The target is a UspA domain-containing protein from Desulfarculaceae.

Target sequence: MIAYKNILYCTDFSEDAEIALHHAVDLARRHGAKLHILHCPHSTMRYMPTETDEGAEPGDVTYASPELLAKITEDLKARYAAKVEGIDVVWVVLAGTPFVEILRYVRENDVDLVVMGMEGASVREDTHYGSTVEQVAKRCPCHVMAIRNPERTYTL

Starting minibinder: GMRVEDIKKSDDYDWILEAFIQEVGKELAEEVAEKFLKWLEENGLDPTFDNFSEFHKKYLANQ

A model of the two together, with the target as the first chain:
Amino acid sequence: MIAYKNILYCTDFSEDAEIALHHAVDLARRHGAKLHILHCPHSTMRYMPTETDEGAEPGDVTYASPELLAKITEDLKARYAAKVEGIDVVWVVLAGTPFVEILRYVRENDVDLVVMGMEGASVREDTHYGSTVEQVAKRCPCHVMAIRNPERTYTL
Amino acid sequence: GMRVEDIKKSDDYDWILEAFIQEVGKELAEEVAEKFLKWLEENGLDPTFDNFSEFHKKYLANQ
Repeated sequence: MIAYKNILYCTDFSEDAEIALHHAVDLARRHGAKLHILHCPHSTMRYMPTETDEGAEPGDVTYASPELLAKITEDLKARYAAKVEGIDVVWVVLAGTPFVEILRYVRENDVDLVVMGMEGASVREDTHYGSTVEQVAKRCPCHVMAIRNPERTYTL
Repeated sequence: GMRVEDIKKSDDYDWILEAFIQEVGKELAEEVAEKFLKWLEENGLDPTFDNFSEFHKKYLANQ
């Protein structure tokens, strides 16, 4: 019999992610699973100039300090704690590229189901924004549940 | 470790390029990805998520 033991819920606070929370919570309760709530805050890489440091510009790079990560973690808890009462929850905030950090976390923590929103927010205006869920689903060693707002209508 | 040209032919190049598109934008992604691949080759490292995360952390640690 297959039963989920470690469910990972990933959030970027988008509408689809907020809907996905309800699915993750319901599954965690039904299976008696540990619920990992993960947020990967936006990070800006320092632009690496040419091959010399003399040409380096001070980046607008902001790397999440331990103090900033702690604040983000408290905000995450404040947002979701009331919605996850009675569940064994692990709160996770990771700096880095979201789909990379999600996949690393899945491997390291025996995650057997990932729950996340179908559509998220773009980080940069000029990027080809590949959906984080697309990159995770392509490469995840466990099941991935992608949740969308059922009220959203598409022309097919 | 793999050589730069071998990595570029592998399935790993796709996710590496996508990760740098997200981090530095489409215009710069190939340039920065090339630096990552050279770093891997110079250090005898494979193109893994762990090594990408280490590269990312190393080049963001100057704050």

All structures and outcomes here are computed predictions, and none has been confirmed by experiment.

The first trial makes K57N in the binder's fourth helix, where the lysine only grazes the target's Y63. The predicted effect is to weaken binding. The asparagine forms a hydrogen bond with the target's R46, but the binder also shifts position, so the new bond may come at the expense of the fit elsewhere. The starting design stays as the template, the best design so far and the one each trial builds on.

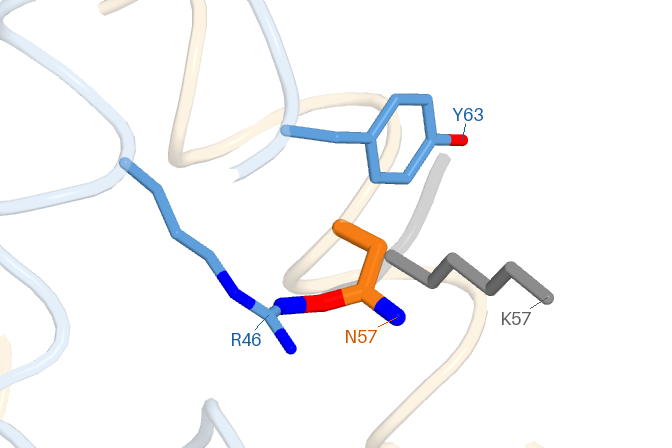
K57N near the target's R46 and Y63, with the old side chain in gray, the new one in orange and target residues in blue. Only one of the repeated predictions is pictured each time, with dashes for its possible hydrogen bonds; the text counts only contacts that most of the models share.

Next come K26R in helix 3 and Y59L in helix 4, replacing two residues with no steady hold on the target. As a result of the pair, predicted affinity is essentially neither gained nor lost. R26 makes no lasting contact either, while L59 settles against the target's M45. Leucine is a natural partner for methionine, but this contact seems to add little, and neither mutation is kept.

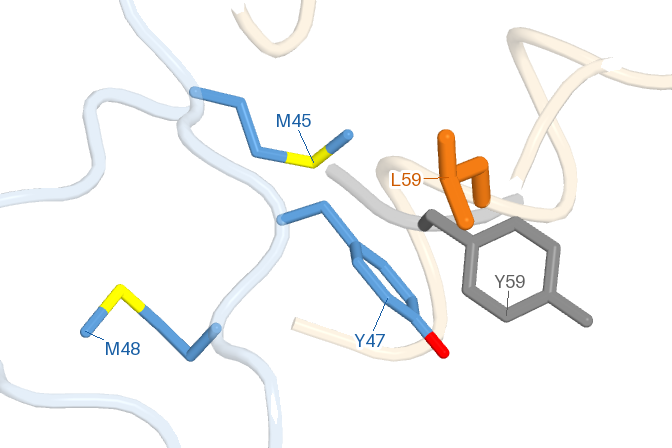
Y59L beside the target's M45, Y47 and M48.

F52Y adds a hydroxyl to a helix 4 ring that rests on the target's V100. With this mutation, modelled binding comes out stronger than for the template. The tyrosine keeps the V100 contact and also reaches the target's T97, lying against it and forming a hydrogen bond. The binder shifts, and its V24 leaves the target's M45. Tyrosine probably suits the spot because it offers a ring to the nonpolar valine and a polar tip to the threonine. F52Y joins the template.

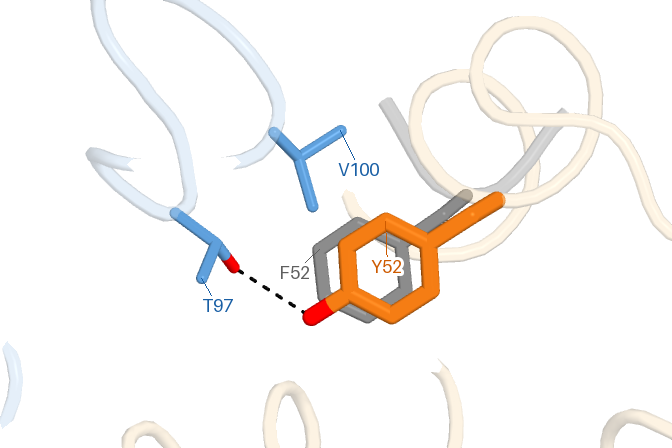
F52Y with the target's T97 and V100.

The next trial pairs I21R in helix 2 with S53V in helix 4. The isoleucine lies against the target's Y129, while the serine hydrogen-bonds to the target's E101 and R104 and also leans on R104. Together, the mutations are predicted to strengthen binding. R21 only brushes the target's R124, and V53 gives up both hydrogen bonds but still rests on R104.

The likelier explanation lies in how the binder resettles. Its D14 and E18 gain hydrogen bonds to the target's Q135 and S131, respectively, while its W15 leaves V100 and its H56 leaves G96. Neither mutation can be credited alone, and both go into the template.

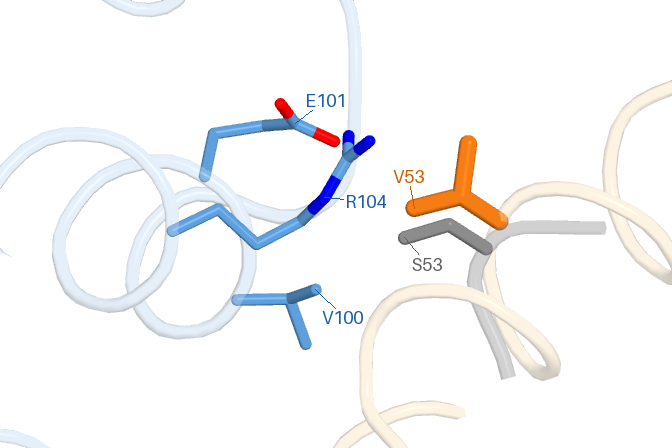
S53V alongside the target's V100, E101 and R104.

E23T in helix 2 and Y52Q in helix 4 change two residues that hydrogen-bond to the target's T97, with the tyrosine also covering T97 and V100. As a result, a great deal of predicted affinity is lost. T23 lies against T97 and makes a backbone-to-backbone hydrogen bond with the target's M45, but Q52 hardly reaches T97 or V100. The binder moves, bringing its W15 onto V100 and its A61 onto M48 while breaking the bond from its D14 to Q135. Losing both hydrogen bonds to T97 and the aromatic ring is a plausible cause, though the blame cannot be divided. The template stands.

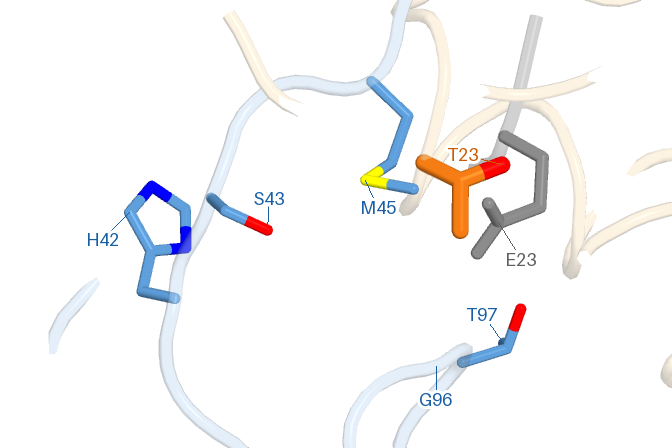
E23T among the target's H42, S43, M45, G96 and T97.

G25I and K26R sit where a binder loop runs into helix 3. The glycine lightly touches the target's R124 and D126, and the lysine's backbone now hydrogen-bonds to D126. With these two, binding is predicted to be far weaker than for the template. The variant has no reliable placement on the target and is dropped. K26R was tolerated in an earlier pair, on a different template, so suspicion leans toward G25I. A branched side chain may not fit where glycine lets the chain turn close to the target.

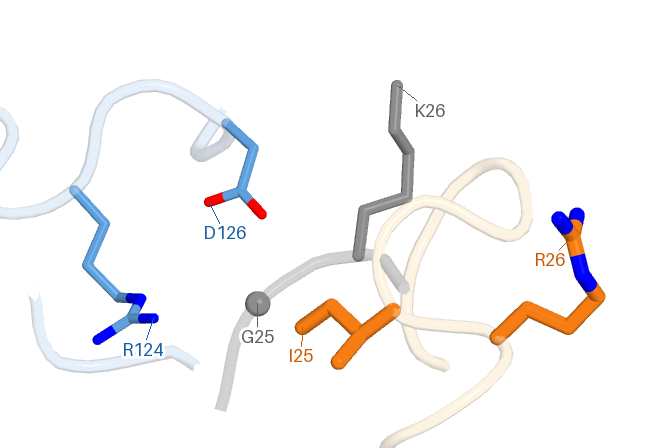
G25I and K26R overlaid on the template's pose, near the target's R124 and D126.

W15E replaces a helix 2 tryptophan that lies against the target's F99 and R139. What this does to predicted binding is weaken it severely. No convincing bound arrangement emerges, and W15 stays. Glutamate might look like a good partner for an arginine, but it cannot supply the broad, flat surface that tryptophan presents to both phenylalanine and arginine. That surface is probably what the site needs.

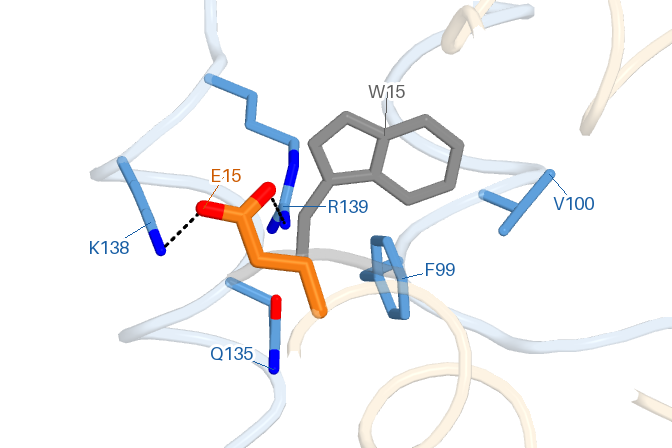
W15E with the target's F99, V100, Q135, K138 and R139.

One helical turn along is E18F. The glutamate rests on the target's F99 and Q135 and hydrogen-bonds to its S131. As a result of the mutation, computed affinity falls. The phenylalanine actually touches more of the target, spreading over F99, Y129, G130, S131 and Q135, and the binder's R21 comes to rest on Y129. But the ring cannot make the bond to S131, and as the binder shifts, its D14 loses Q135 and its Q22 loses both F99 and S131. Extra bulk appears to be a poor trade for this polar network, and the template keeps E18.

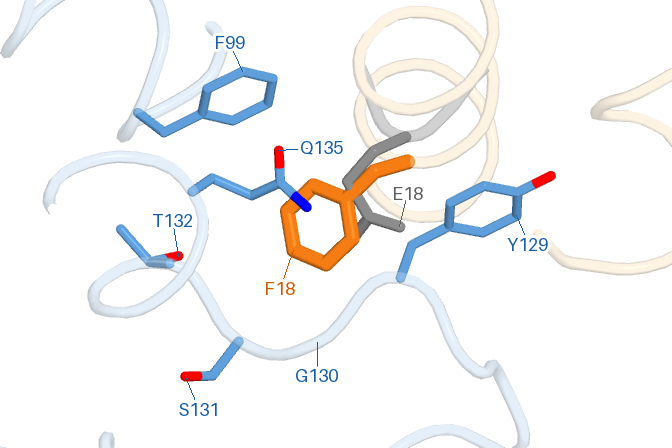
E18F against the target's F99, Y129, G130, S131 and Q135.

E23L is tried together with Q63V at the binder's C-terminus. E23 hydrogen-bonds to the target's T97, and Q63 just skims the target's Y63. With both mutations, modelled binding comes out much weaker than for the template. L23 turns to the target's M45, V63 has no stable contact, and the binder's K35 picks up a hydrogen bond to the target's Y47. Since Q63 had so little contact to lose, the missing bond to T97 is the likelier cause, although the pair cannot prove it. Both are discarded.

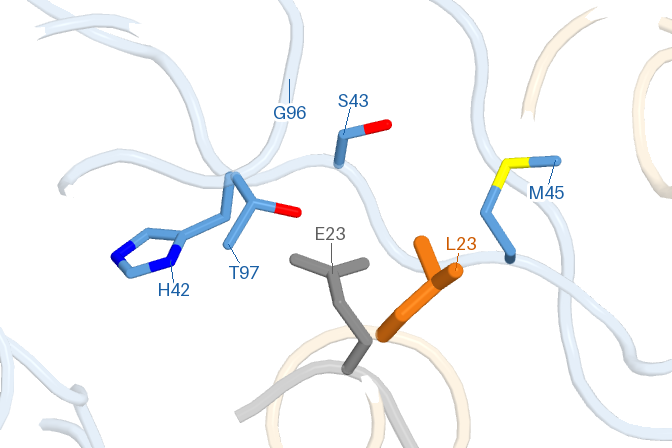
E23L near the target's M45, G96 and T97.

Q22I alters a helix 2 glutamine that lies on the target's F99 and hydrogen-bonds to its S131. The predicted effect is a drastic weakening of binding. The model cannot place the variant with any confidence, so the template is unchanged. Glutamine can lay its stem along a ring while its amide reaches a hydroxyl. Isoleucine is shorter, branched and wholly nonpolar, and presumably cannot do both jobs.

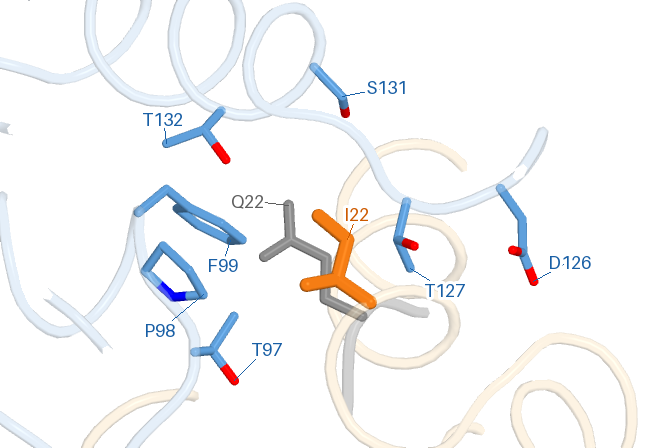
Q22I among the target's T97, P98, F99, S131 and T132.

G25Q puts a flexible, polar side chain on the loop glycine that brushes the target's R124 and D126. As a result, predicted affinity drops steeply. Again there is no dependable bound pose, and the glycine stays. This time position 25 changes alone, and glutamine fares as badly as the variant carrying isoleucine. That suggests a need for glycine itself, either for its small size or for the backbone angles it allows.

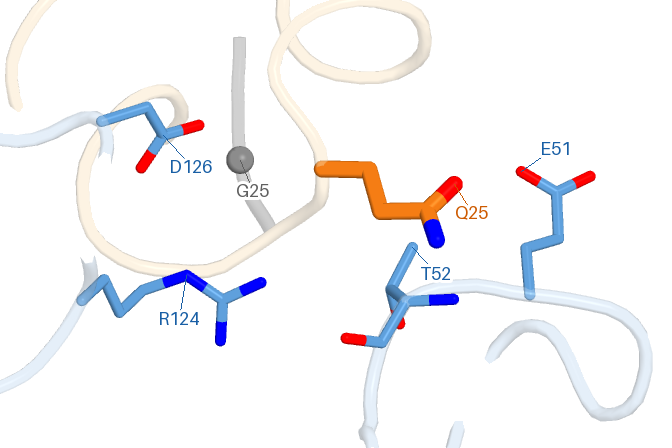
G25Q overlaid on the template's pose, with the target's E51, T52, R124 and D126.

E31V changes a helix 3 glutamate that makes no steady contact with the target. With the valine, predicted binding comes out weaker than for the template. V31 does not engage the target either, so the contacts offer no explanation. Valine is less at home in a helix than glutamate, which could affect the binder's own fold, but that is a guess. The mutation is left out.

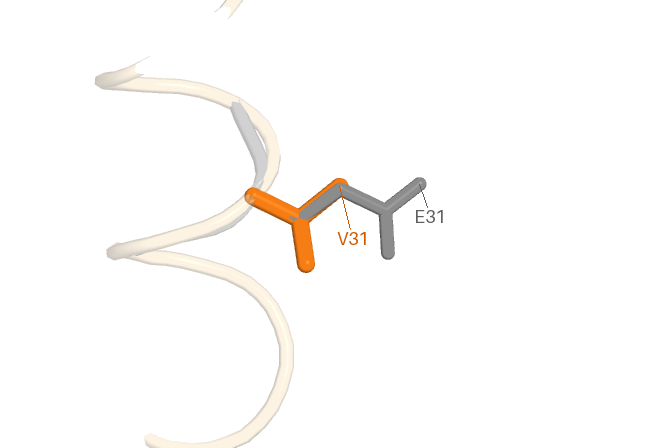
E31V with the template overlaid on the variant's pose, and no target residue close enough to show.

L28K, also in helix 3, swaps a leucine with no consistent target contact for a lysine. What it does to modelled binding is strengthen it. The lysine forms no lasting contact of its own, so the cause is unclear. It may favor a useful binder conformation or act through longer-range charge effects. L28K becomes part of the template.

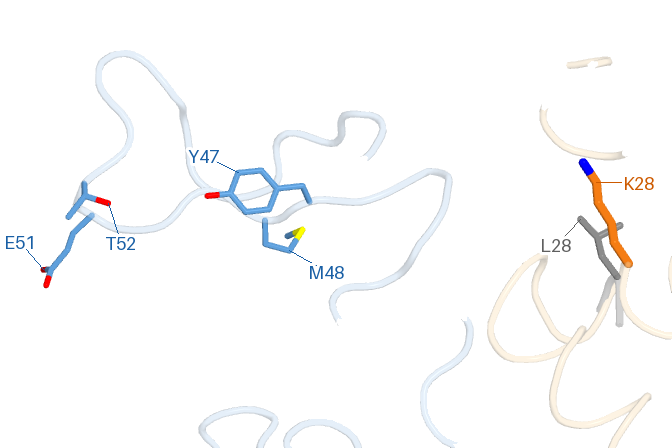
L28K in the vicinity of the target's Y47, M48, E51 and T52.

The next trial combines E27G in helix 3 with F49I in helix 4. The glutamate has no regular partner on the target, whereas the phenylalanine sits on the target's V100, L103 and R104. As a result of the two, computed affinity neither rises nor falls appreciably. G27 remains out of contact, and I49 meets the same target residues as the ring did, which suggests a smaller hydrophobic group can cover this patch. The pair is not carried forward.

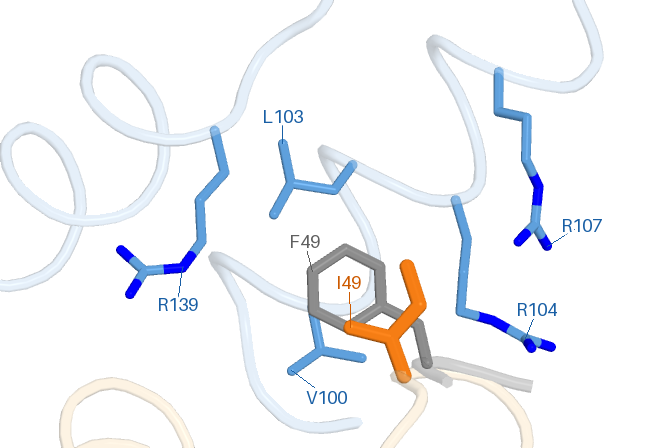
F49I, made together with E27G, with the target's V100, L103 and R104.

F49I is then tried alone, again replacing the ring that lies on the target's V100, L103 and R104. With this single mutation, predicted binding comes out about equal to the template's. The isoleucine preserves those contacts, so the previous result is unlikely to hide two opposing effects. The patch seems to want nonpolar surface without insisting on an aromatic ring. The template retains F49.

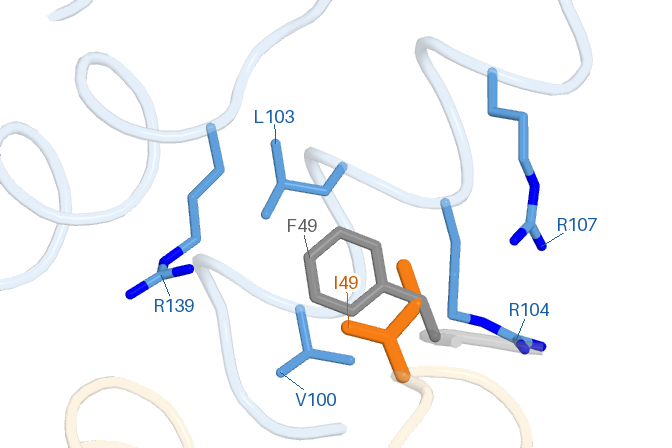
F49I on its own, facing the target's V100, L103 and R104.

E23K reverses the charge of the helix 2 glutamate that hydrogen-bonds to the target's T97 and lies against it. This is predicted to weaken binding greatly. The variant finds no trustworthy pose and is set aside. Lysine's amine cannot accept a hydrogen bond as a carboxylate does. Threonine and leucine also appeared here in much poorer variants, each with a second mutation, and all the results fit a need for a long side chain that can accept a bond from T97.

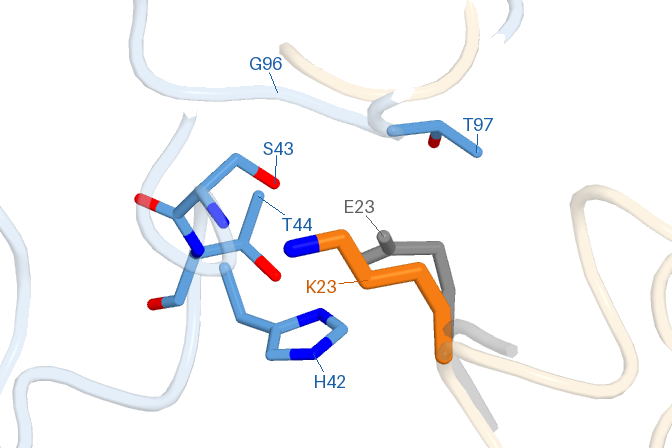
E23K overlaid on the template's pose, near the target's H42, S43, T44, G96 and T97.

D14N turns an acid in helix 2 into its neutral amide. The aspartate hydrogen-bonds to the target's Q135 and forms salt bridges with its K138 and R139. As a result of the change, much of the predicted affinity is lost. The bound arrangement becomes uncertain, and D14 is kept. Asparagine has nearly the same shape and can still form hydrogen bonds, so the negative charge facing those two basic residues is very likely what matters.

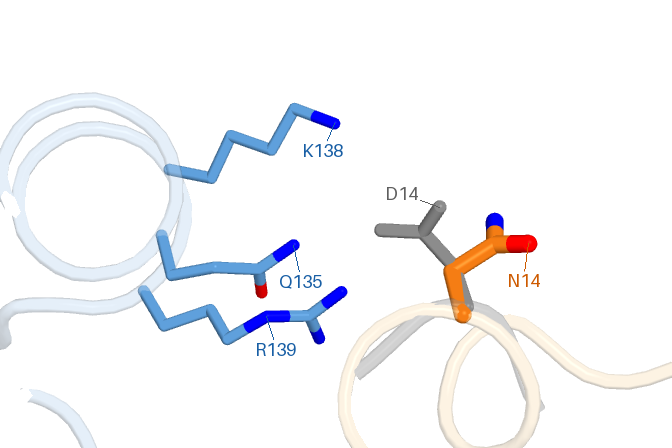
D14N overlaid on the template's pose, with the target's Q135, K138 and R139.

K9Q removes a positive charge from helix 1, at a lysine with no sustained target contact. With it, modelled binding comes out level with the template's. The glutamine stays clear of the target too, as might be expected of a conservative change away from the interface. It is not adopted.

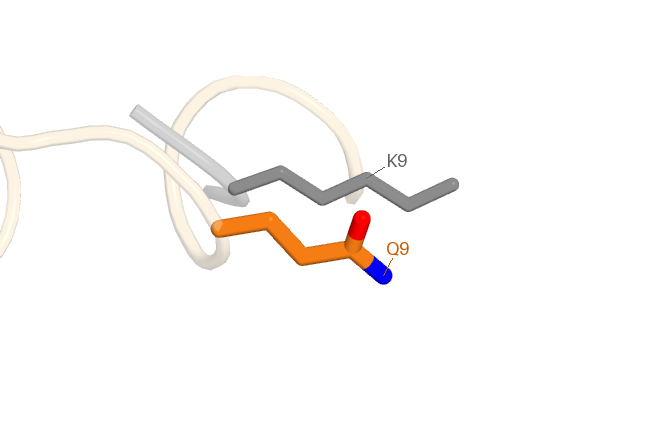
K9Q, with no target residue near enough to be drawn.

The best design overall carries I21R, L28K, F52Y and S53V. Its interface is modelled with confidence, and it is predicted to bind far better than the starting design.

Final minibinder: GMRVEDIKKSDDYDWILEAFRQEVGKEKAEEVAEKFLKWLEENGLDPTFDNYVEFHKKYLANQ

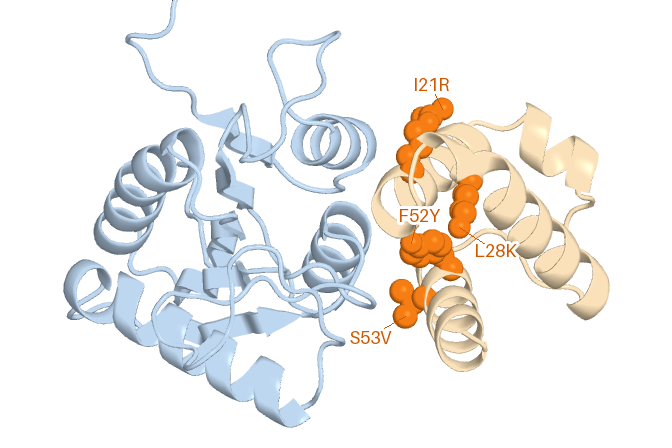
The final complex, with the target in pale blue, the binder in pale orange and the side chains that differ from the start as orange spheres.

For this target, the predictions favor a binder that covers the nonpolar patch at F99, V100 and L103 and matches the polar groups around it. On binder helix 2, W15, E18, A19 and Q22 gather around the target's F99, with a large aromatic side chain favored at 15. Positions 18 and 22 do best with long polar side chains that also bond to the target's S131. Position 14 wants a negative charge for the target's K138 and R139, and position 23 wants glutamate for its T97.

On binder helix 4, position 52 favors tyrosine, which serves both T97 and V100 on the target. Position 49 takes either of the hydrophobic residues tried, phenylalanine or isoleucine. D50 pairs with the target's R104 and R107, and L60 rests on its T44, though neither was varied. V53, lying on the target's R104, is favored in combination with R21, and K28 helps for reasons the contacts do not reveal.

The predictions argue against replacing the binder's G25, neutralizing D14, reversing the charge of E23 or stripping the ring from W15. They also warn against trading the hydrogen-bonding side chains of helix 2 for hydrophobic ones, even when the replacement touches more of the target.